Biochemist: The target is a FixH family protein from Myxococcales, possibly one domain of a longer chain. Its sequence is: MASHRLPSLACTLPLAFAAALGLGCDGNGEDDAMDAGSDDGLRMCDQETRADDFAVDLSKMGERYVTTIVDAMPAEPTRGDNTWTVRLTDGSGAPVEGIAIDVKPWMPDHGHGTSVEEQVTEMGDGEYMFTPLNLHMAGYWEITLELTDAAGELDTVMFAVCVD
The starting binder is a 65-residue minibinder with two helices: QRRLRRRFLRELRENYRFYQRIYQRIYQRYKGDPAKLKKYYPALLRIYRRQVRKLIREYRRRRRQ

Predicted starting complex, target first:
Amino acid sequence: MASHRLPSLACTLPLAFAAALGLGCDGNGEDDAMDAGSDDGLRMCDQETRADDFAVDLSKMGERYVTTIVDAMPAEPTRGDNTWTVRLTDGSGAPVEGIAIDVKPWMPDHGHGTSVEEQVTEMGDGEYMFTPLNLHMAGYWEITLELTDAAGELDTVMFAVCVD
Amino acid sequence: QRRLRRRFLRELRENYRFYQRIYQRIYQRYKGDPAKLKKYYPALLRIYRRQVRKLIREYRRRRRQ
Repeated sequence: MASHRLPSLACTLPLAFAAALGLGCDGNGEDDAMDAGSDDGLRMCDQETRADDFAVDLSKMGERYVTTIVDAMPAEPTRGDNTWTVRLTDGSGAPVEGIAIDVKPWMPDHGHGTSVEEQVTEMGDGEYMFTPLNLHMAGYWEITLELTDAAGELDTVMFAVCVD
Repeated sequence: QRRLRRRFLRELRENYRFYQRIYQRIYQRYKGDPAKLKKYYPALLRIYRRQVRKLIREYRRRRRQ
């Protein structure tokens, strides 16, 4: 029953953890010019032709549900831990809640997946977040989502990504 | 050492911005529905806190190498 500040200041995520690190609530944006993205171009994944063009709004149609990428951290899939938020909608475009999602990363060229299990968290309005999505080896990955409704009916979609 | 700290601070900012976007979507969708806010915000905040702790642990480990 102890109240915390969520209801009274619900428009922003509390910064308590950032303040504990001395980051403060300064919106002056420490200049991050150091990540100016000098990408030298010859990444292994530039030659991969099987991967999707991963971006927000990428969608995949299963038998019953459309799964759409709503957000990702990092924005480009990376070797290591990724977090994705997706939205599930039915054939009418209505949000689909209460789906049990099993996320199965697989590298067909190597014949293995990952031993790290992600946590899937429902966020409302058909949104689901996966973390960590662990893509521990550089290369081509097939990320299969198994979508099971309350009646036990299975649907699947697959997002293909390459990580450097 | 300065490169490690800059990477860590960038990771903290990116992490915060990502979870802030989710927080804002939930707020805009349910701002008139306190029961829904109470349903979804606690899990989001727990995950955010866990990710911050993970970033701190990774930074400390890298510094020791």
What does the site look like?

Structural biologist: Everything here, poses and binding outcomes alike, is computed from predicted structures; nothing is measured. The binder's two helices lie over target strands around Val70-Met73, Thr83-Thr85 and Gln119-Thr131, plus nearby loops. Met73, Met123 and Met129 give the site greasy patches. Asp31, Asp32, Asp71, Asp81, Asp125 and Glu127 make it acidic. The binder is rich in arginine: in the starting pose its Arg21 pairs with Asp71, and its Arg29 with Asp125 and Glu127.

Biochemist: Assuming the p.Tyr19Val + p.Gln20Leu + p.Tyr27Asp + p.Ile47Lys variant were built, would it beat the starting design at binding the target?

Structural biologist: Probably not; it is predicted to fall far short, so the start remains the running best. In helix 1, Tyr19 packs on Met129, Gln20 hydrogen-bonds to the backbone of Leu13, and Tyr27 packs on Ala10 and Cys11. In helix 2, Ile47 packs on Thr121 and Met129. The variant has no reliable pose, so its new contacts can't be read. A charged lysine replacing greasy Ile47 beside Met129 is one likely problem, but four mutations share the blame.

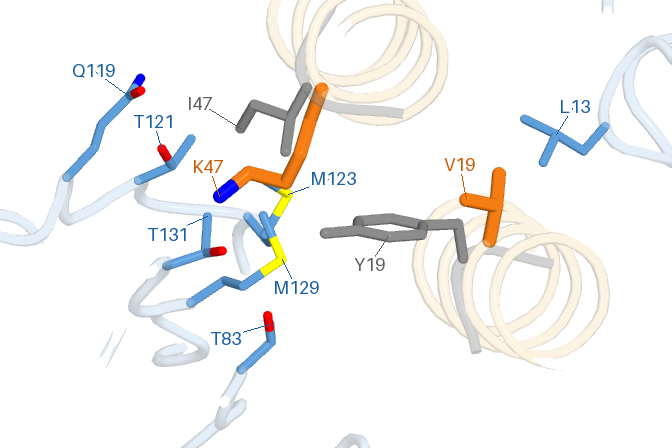
Close-up of p.Tyr19Val and p.Ile47Lys laid onto the earlier pose, near Thr121, Met123 and Met129, with old side chains gray, new ones orange and target residues blue. The close-ups each come from a single predicted structure, whose polar contacts are dashed; the text follows the consensus of the predictions, so the two can differ.

Biochemist: p.Tyr27Val + p.Arg49Trp: good idea or bad idea for binding?

Structural biologist: Bad idea; predicted binding drops, and the running best stands. Val27, in helix 1, still touches Ala10 but loses Cys11, probably because it is smaller than tyrosine. In helix 2, Arg49 packs on Phe17, whereas Trp49 finds no lasting partner. Tyr16 also loses its hydrogen bond to the backbone of Leu13. The two mutations can't be separated.

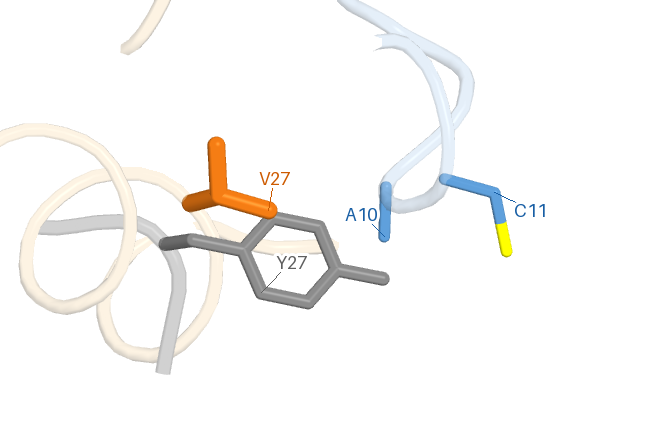
Close-up of p.Tyr27Val with target residues Ala10 and Cys11.

Biochemist: What consequence does p.Phe18Trp + p.Lys54Arg have for the binding of the binder to the target?

Structural biologist: Binding is predicted to become stronger, and this candidate becomes the running best. Phe18, in helix 1, packs on Asp71, Ala72, Met73 and Thr83. Trp18 keeps Met73 and Thr83 and adds Met129, perhaps because its larger aromatic ring covers more greasy surface. In helix 2, Arg54 keeps lysine's salt bridge with Asp81 and adds a hydrogen bond to Thr131 and packing on Pro132. The pose shifts too, so neither mutation earns the credit alone.

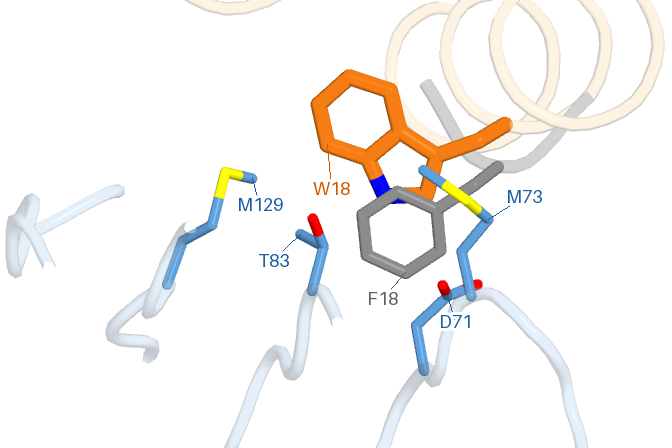
Close-up of p.Phe18Trp, the old binder laid onto the new pose, with Asp71, Met73, Thr83 and Met129.

Biochemist: Assuming the p.Lys38Gln + p.Ala43Ile + p.Gln51His + p.Leu55Tyr variant were built, would it beat the running best?

Structural biologist: Most likely, yes, by the prediction; all four helix 2 mutations are carried forward. Ala43 touches nothing, while Ile43 packs on Met123, a plausible gain from a larger greasy side chain. His51 keeps glutamine's hydrogen bonds to Thr83 and Thr131 and now packs on both. Tyr55 only grazes Met73 and Asp81, and residue 38 has no steady contact before or after. Elsewhere, Arg13 gains a salt bridge with Asp31. The share of each mutation is unknown.

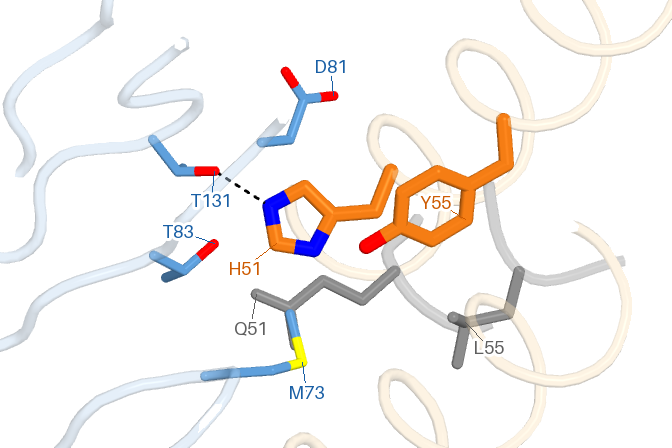
Close-up of p.Gln51His and p.Leu55Tyr with Met73, Asp81, Thr83 and Thr131.

Biochemist: p.Arg7Ser + p.Arg21Lys: good idea or bad idea?

Structural biologist: Bad idea; predicted binding drops sharply, and the running best is unchanged. Both residues are in helix 1. Arg7 sits near the target's Arg79, a like charge, and Ser7 touches nothing. Lys21 keeps the salt bridge with Asp71. The pose shifts, and Arg13 loses Asp31 while Trp18 gains a hydrogen bond to Asp71. These mixed contacts don't explain so large a drop.

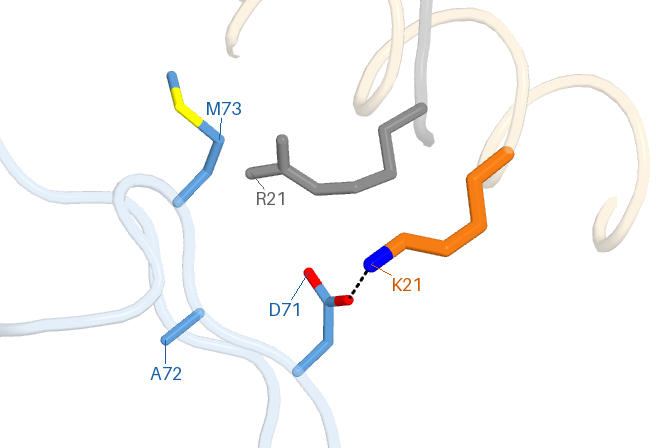
Close-up of p.Arg21Lys with Asp71, Ala72 and Met73.

Biochemist: What consequence does p.Arg7Met + p.Glu14Leu + p.Tyr23Glu + p.Ile47Asn have for binding?

Structural biologist: Binding is predicted to become much weaker, so nothing is carried forward. In helix 1, Met7 and Glu23 have no steady contact, and Leu14 grazes Met73 but no longer Pro74. In helix 2, Asn47 still packs on Met129 and swaps Thr121 for Thr131. A polar asparagine probably suits Met129 less well than isoleucine does, though the pose also shifts and the effects are mixed.

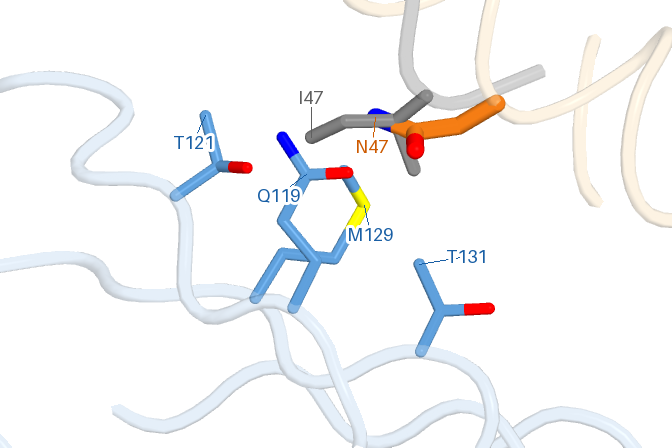
Close-up of p.Ile47Asn with Gln119, Thr121, Met129 and Thr131.

Biochemist: Assuming the p.Arg29Glu + p.Tyr40Phe variant were built, would it beat the running best?

Structural biologist: Probably not; it is predicted to fall far short, leaving the running best in place. Arg29, in helix 1, packs on and forms salt bridges with Asp125 and Glu127. Glutamate reverses that charge, so repulsion is the likeliest trouble. Tyr40, in helix 2, packs on Met123. The model can't place this variant dependably, so the effect of Phe40 stays hidden.

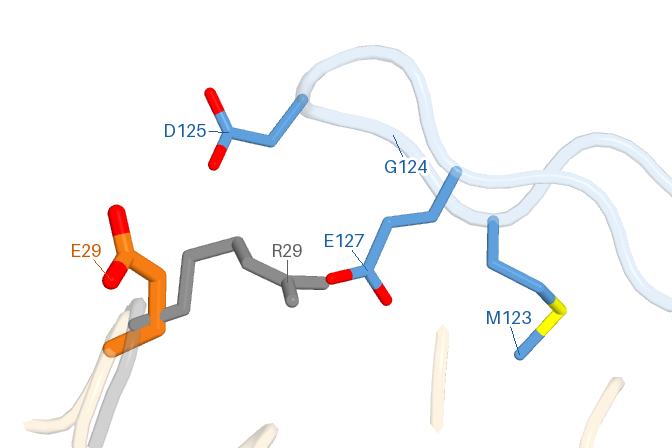
Close-up of p.Arg29Glu laid onto the earlier pose, with Met123, Gly124, Asp125 and Glu127.

Biochemist: And p.Arg29Ile + p.Leu45Tyr: good idea or bad idea?

Structural biologist: Bad idea; predicted binding drops sharply, and the running best holds. Ile29 packs on Met123, Gly124 and Asp125, but it has no charge to pair with Asp125 or Glu127, which is a likely cost. Residue 45, in helix 2, has no steady contact either way. The pose shifts, and Ile43 loses Met123 while Ile26 gains it.

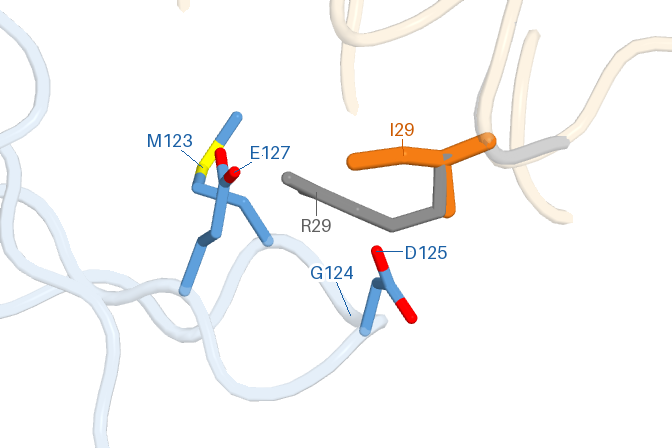
Close-up of p.Arg29Ile, the old binder laid onto the new pose, with Met123, Gly124, Asp125 and Glu127.

Biochemist: What consequence does p.Glu14Asp + p.Tyr40Gly have for binding?

Structural biologist: Binding is predicted to become much weaker, and the running best stays. Glu14, in helix 1, only grazes Met73 and Pro74. Tyr40 packs on Met123, and glycine has no side chain to replace it, so that lost packing is the likelier cause. No trustworthy pose emerges to confirm this.

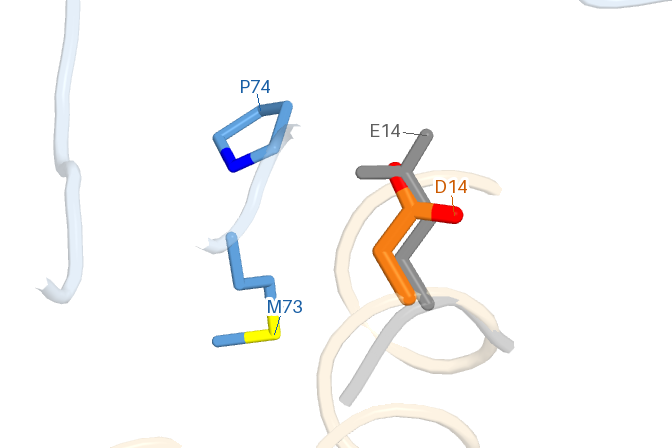
Close-up of p.Glu14Asp laid onto the earlier pose, with Met73 and Pro74.

Biochemist: Assuming the p.Tyr23Trp + p.Arg25Asp + p.Tyr27Phe + p.Arg29Lys variant were built, would it beat the running best?

Structural biologist: Probably not; the prediction puts it far behind, and none of these helix 1 mutations is kept. Arg25 packs on Val70 and pairs with Glu127; aspartate would put like charge there, a probable penalty. Lys29 keeps its positive charge, yet the combination still fails. Tyr23 grazes His4 and Tyr27 packs on it, but without a dependable new pose their replacements can't be judged.

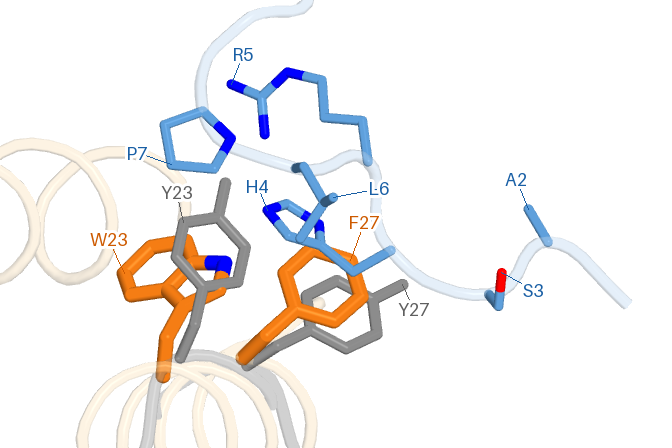
Close-up of p.Tyr23Trp and p.Tyr27Phe laid onto the earlier pose, near target residues Ala2 to Pro7, including His4.

Biochemist: p.Arg13Ile + p.Tyr23Phe + p.Arg50Lys + p.Tyr55Leu: good idea or bad idea?

Structural biologist: Bad idea; predicted binding drops sharply, so the running best is kept. None of the four new side chains has a steady contact. Ile13, in helix 1, can't form arginine's salt bridge with Asp31, and Lys50, in helix 2, loses the hydrogen bond to Gln119. Those lost polar links may contribute, but the pose moves as well, and Arg29 loses its salt bridge with Asp125.

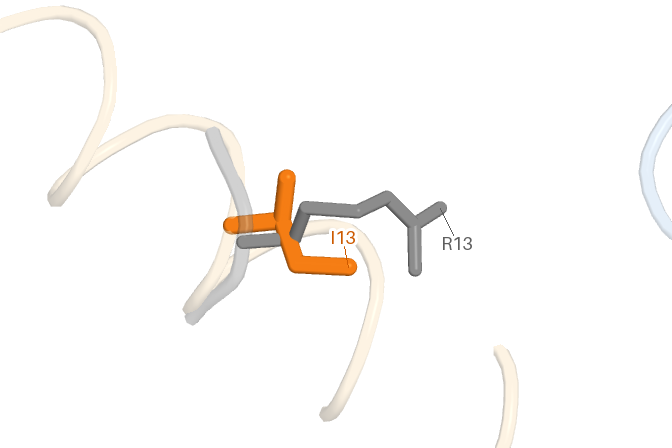
Close-up of p.Arg13Ile, the old binder laid onto the new pose, with no target residue close enough to be drawn.

Biochemist: What consequence does p.Arg17Ser + p.Trp18Leu + p.Tyr40Leu + p.Arg54Thr have for binding?

Structural biologist: Binding is predicted to become much weaker; the running best is untouched. Ser17 gives up a salt bridge with Asp32, and Thr54 gives up one with Asp81, so lost charge pairing is a reasonable suspect. Leu18 packs on Asp71 and Met73 but misses Thr83 and Met129. Leu40 merely brushes Met123. The pose shifts, and the four effects can't be untangled.

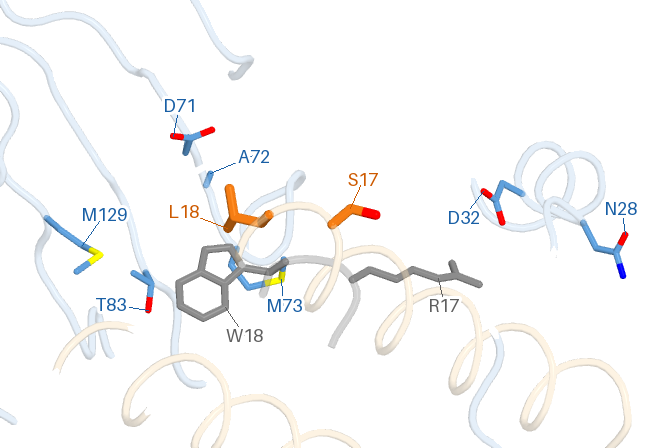
Close-up of p.Arg17Ser and p.Trp18Leu with Asp32, Asp71, Met73, Thr83 and Met129.

Biochemist: Assuming the p.Arg13Phe + p.Tyr16Pro + p.Ile26Leu + p.Arg50His variant were built, would it beat the running best?

Structural biologist: Probably not; it is predicted to fall far short, and the running best remains. Pro16 sits within helix 1, where proline usually disrupts the helix, which may be why the pose is different. Tyr16's light touches on Phe17 and Leu21 vanish. Phe13 loses Asp31, and His50 loses Gln119. Leu26 does pack on Met123, but that evidently isn't enough.

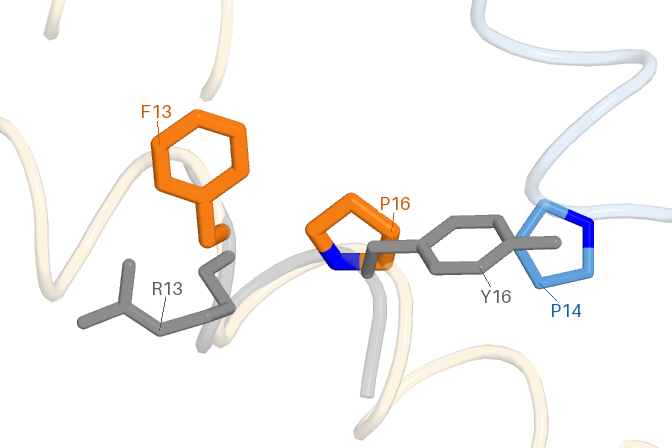
Close-up of p.Arg13Phe and p.Tyr16Pro, the old binder laid onto the new pose, with target residue Pro14.

Biochemist: p.Ile22Lys + p.Gln24Ser + p.Tyr40Ile + p.His51Tyr: good idea or bad idea?

Structural biologist: Bad idea; predicted binding drops sharply, with no change to the running best. Before mutation, Ile22 packs on Asp71, Tyr40 on Met123, and His51 on Thr83 and Thr131, with hydrogen bonds to both threonines. Gln24 has no steady contact. The predicted pose is too uncertain to show which replacement does the damage.

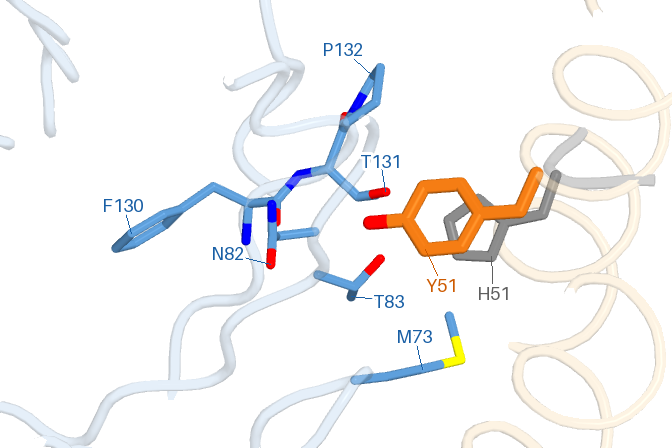
Close-up of p.His51Tyr laid onto the earlier pose, with Met73, Thr83, Thr131 and Pro132.

Biochemist: What consequence does p.Asn15Ala + p.Leu45Tyr have for binding?

Structural biologist: None to speak of; binding is predicted to be about the same, and the running best is retained without these mutations. Ala15, in helix 1, still packs on Met73, so the asparagine's polar group may matter little. Tyr45 has no steady contact. The pose shifts: Arg13 loses Asp31 and Arg29 loses its salt bridge with Asp125, while Glu14 gains a hydrogen bond to the backbone of Ala75 and Trp18 gains one to Asp71.

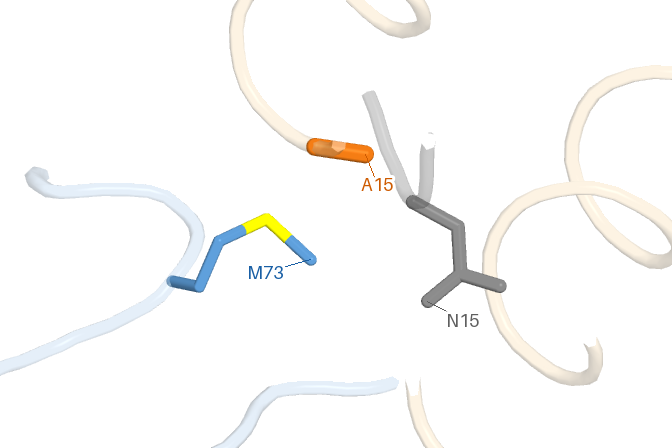
Close-up of p.Asn15Ala with target residue Met73.

Biochemist: Assuming the p.Glu14Met + p.Trp18Ile + p.Tyr40Phe + p.Tyr41Gly variant were built, would it beat the running best?

Structural biologist: Probably not; it is predicted to be weaker, and the running best stands. Ile18 packs on Asp71, Ala72, Met73 and Ala75 but loses Thr83 and Met129, perhaps because it is smaller than tryptophan. Phe40 keeps Met123 and adds Thr121. Gly41, in helix 2, drops tyrosine's packing on His4, and Met14 has no steady contact. Again, the pose shifts and the causes are mixed.

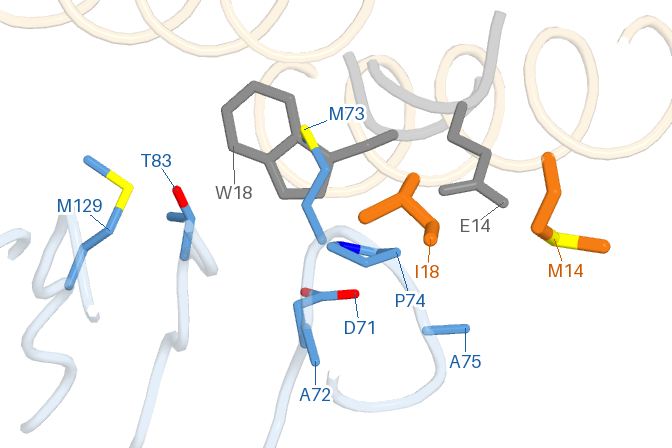
Close-up of p.Glu14Met and p.Trp18Ile with Asp71, Met73, Ala75, Thr83 and Met129.

Biochemist: p.Arg13Gln + p.Tyr23Asn + p.Tyr40Gly + p.Ile43Leu: good idea or bad idea?

Structural biologist: Bad idea; predicted binding drops sharply, and the running best doesn't change. Gln13 lacks the charge for a salt bridge with Asp31, and Gly40 lacks a side chain to pack on Met123; the latter may weigh heavily. Tyr23 grazes His4, and Ile43 packs on Met123, but no credible pose shows what Asn23 or Leu43 does.

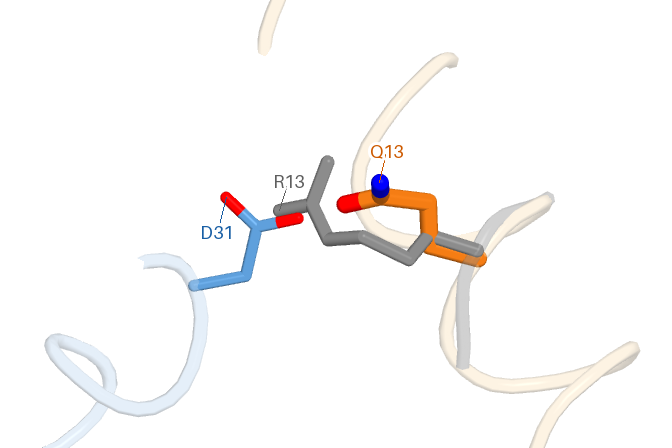
Close-up of p.Arg13Gln laid onto the earlier pose, with target residue Asp31.

Biochemist: Which design is the overall best, then?

Structural biologist: It is the start plus p.Phe18Trp + p.Lys54Arg and p.Lys38Gln + p.Ala43Ile + p.Gln51His + p.Leu55Tyr, predicted to bind better than the start: QRRLRRRFLRELRENYRWYQRIYQRIYQRYKGDPAKLQKYYPILLRIYRRHVRRYIREYRRRRRQ

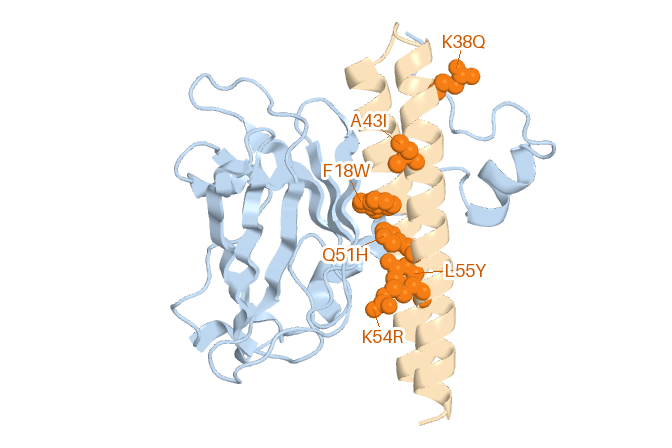
The whole final complex, target pale blue and binder pale orange, with the side chains that differ from the start as orange spheres.

Biochemist: What does this target want from a binder?

Structural biologist: The predictions favor positive charge facing the acidic rim. Arginine at 29 is the best supported: Glu, Ile and Lys all lose there, though always alongside other mutations. Arg25, Arg17 and Arg54 also pair with acids, and the candidates that remove them do worse. Arg13 is less certain, since its salt bridge disappears in the candidate that holds level.

Over the methionines, they favor a broad aromatic at 18, where Trp is in the better designs and Leu and Ile in weaker ones. They also favor Tyr at 40, where Phe, Gly, Leu and Ile all appear in losing combinations, and a greasy Ile at 47 rather than Lys or Asn. Ile43 and His51 come with a gain but aren't proven singly. Position 15 seems tolerant, as Ala is about as good there in combination.

What to avoid is acidic side chains facing Asp125 and Glu127, polar or charged ones against Met129, and proline inside helix 1. Keeping a contact is no guarantee either: Lys21 still pairs with Asp71 in a candidate that falls far behind.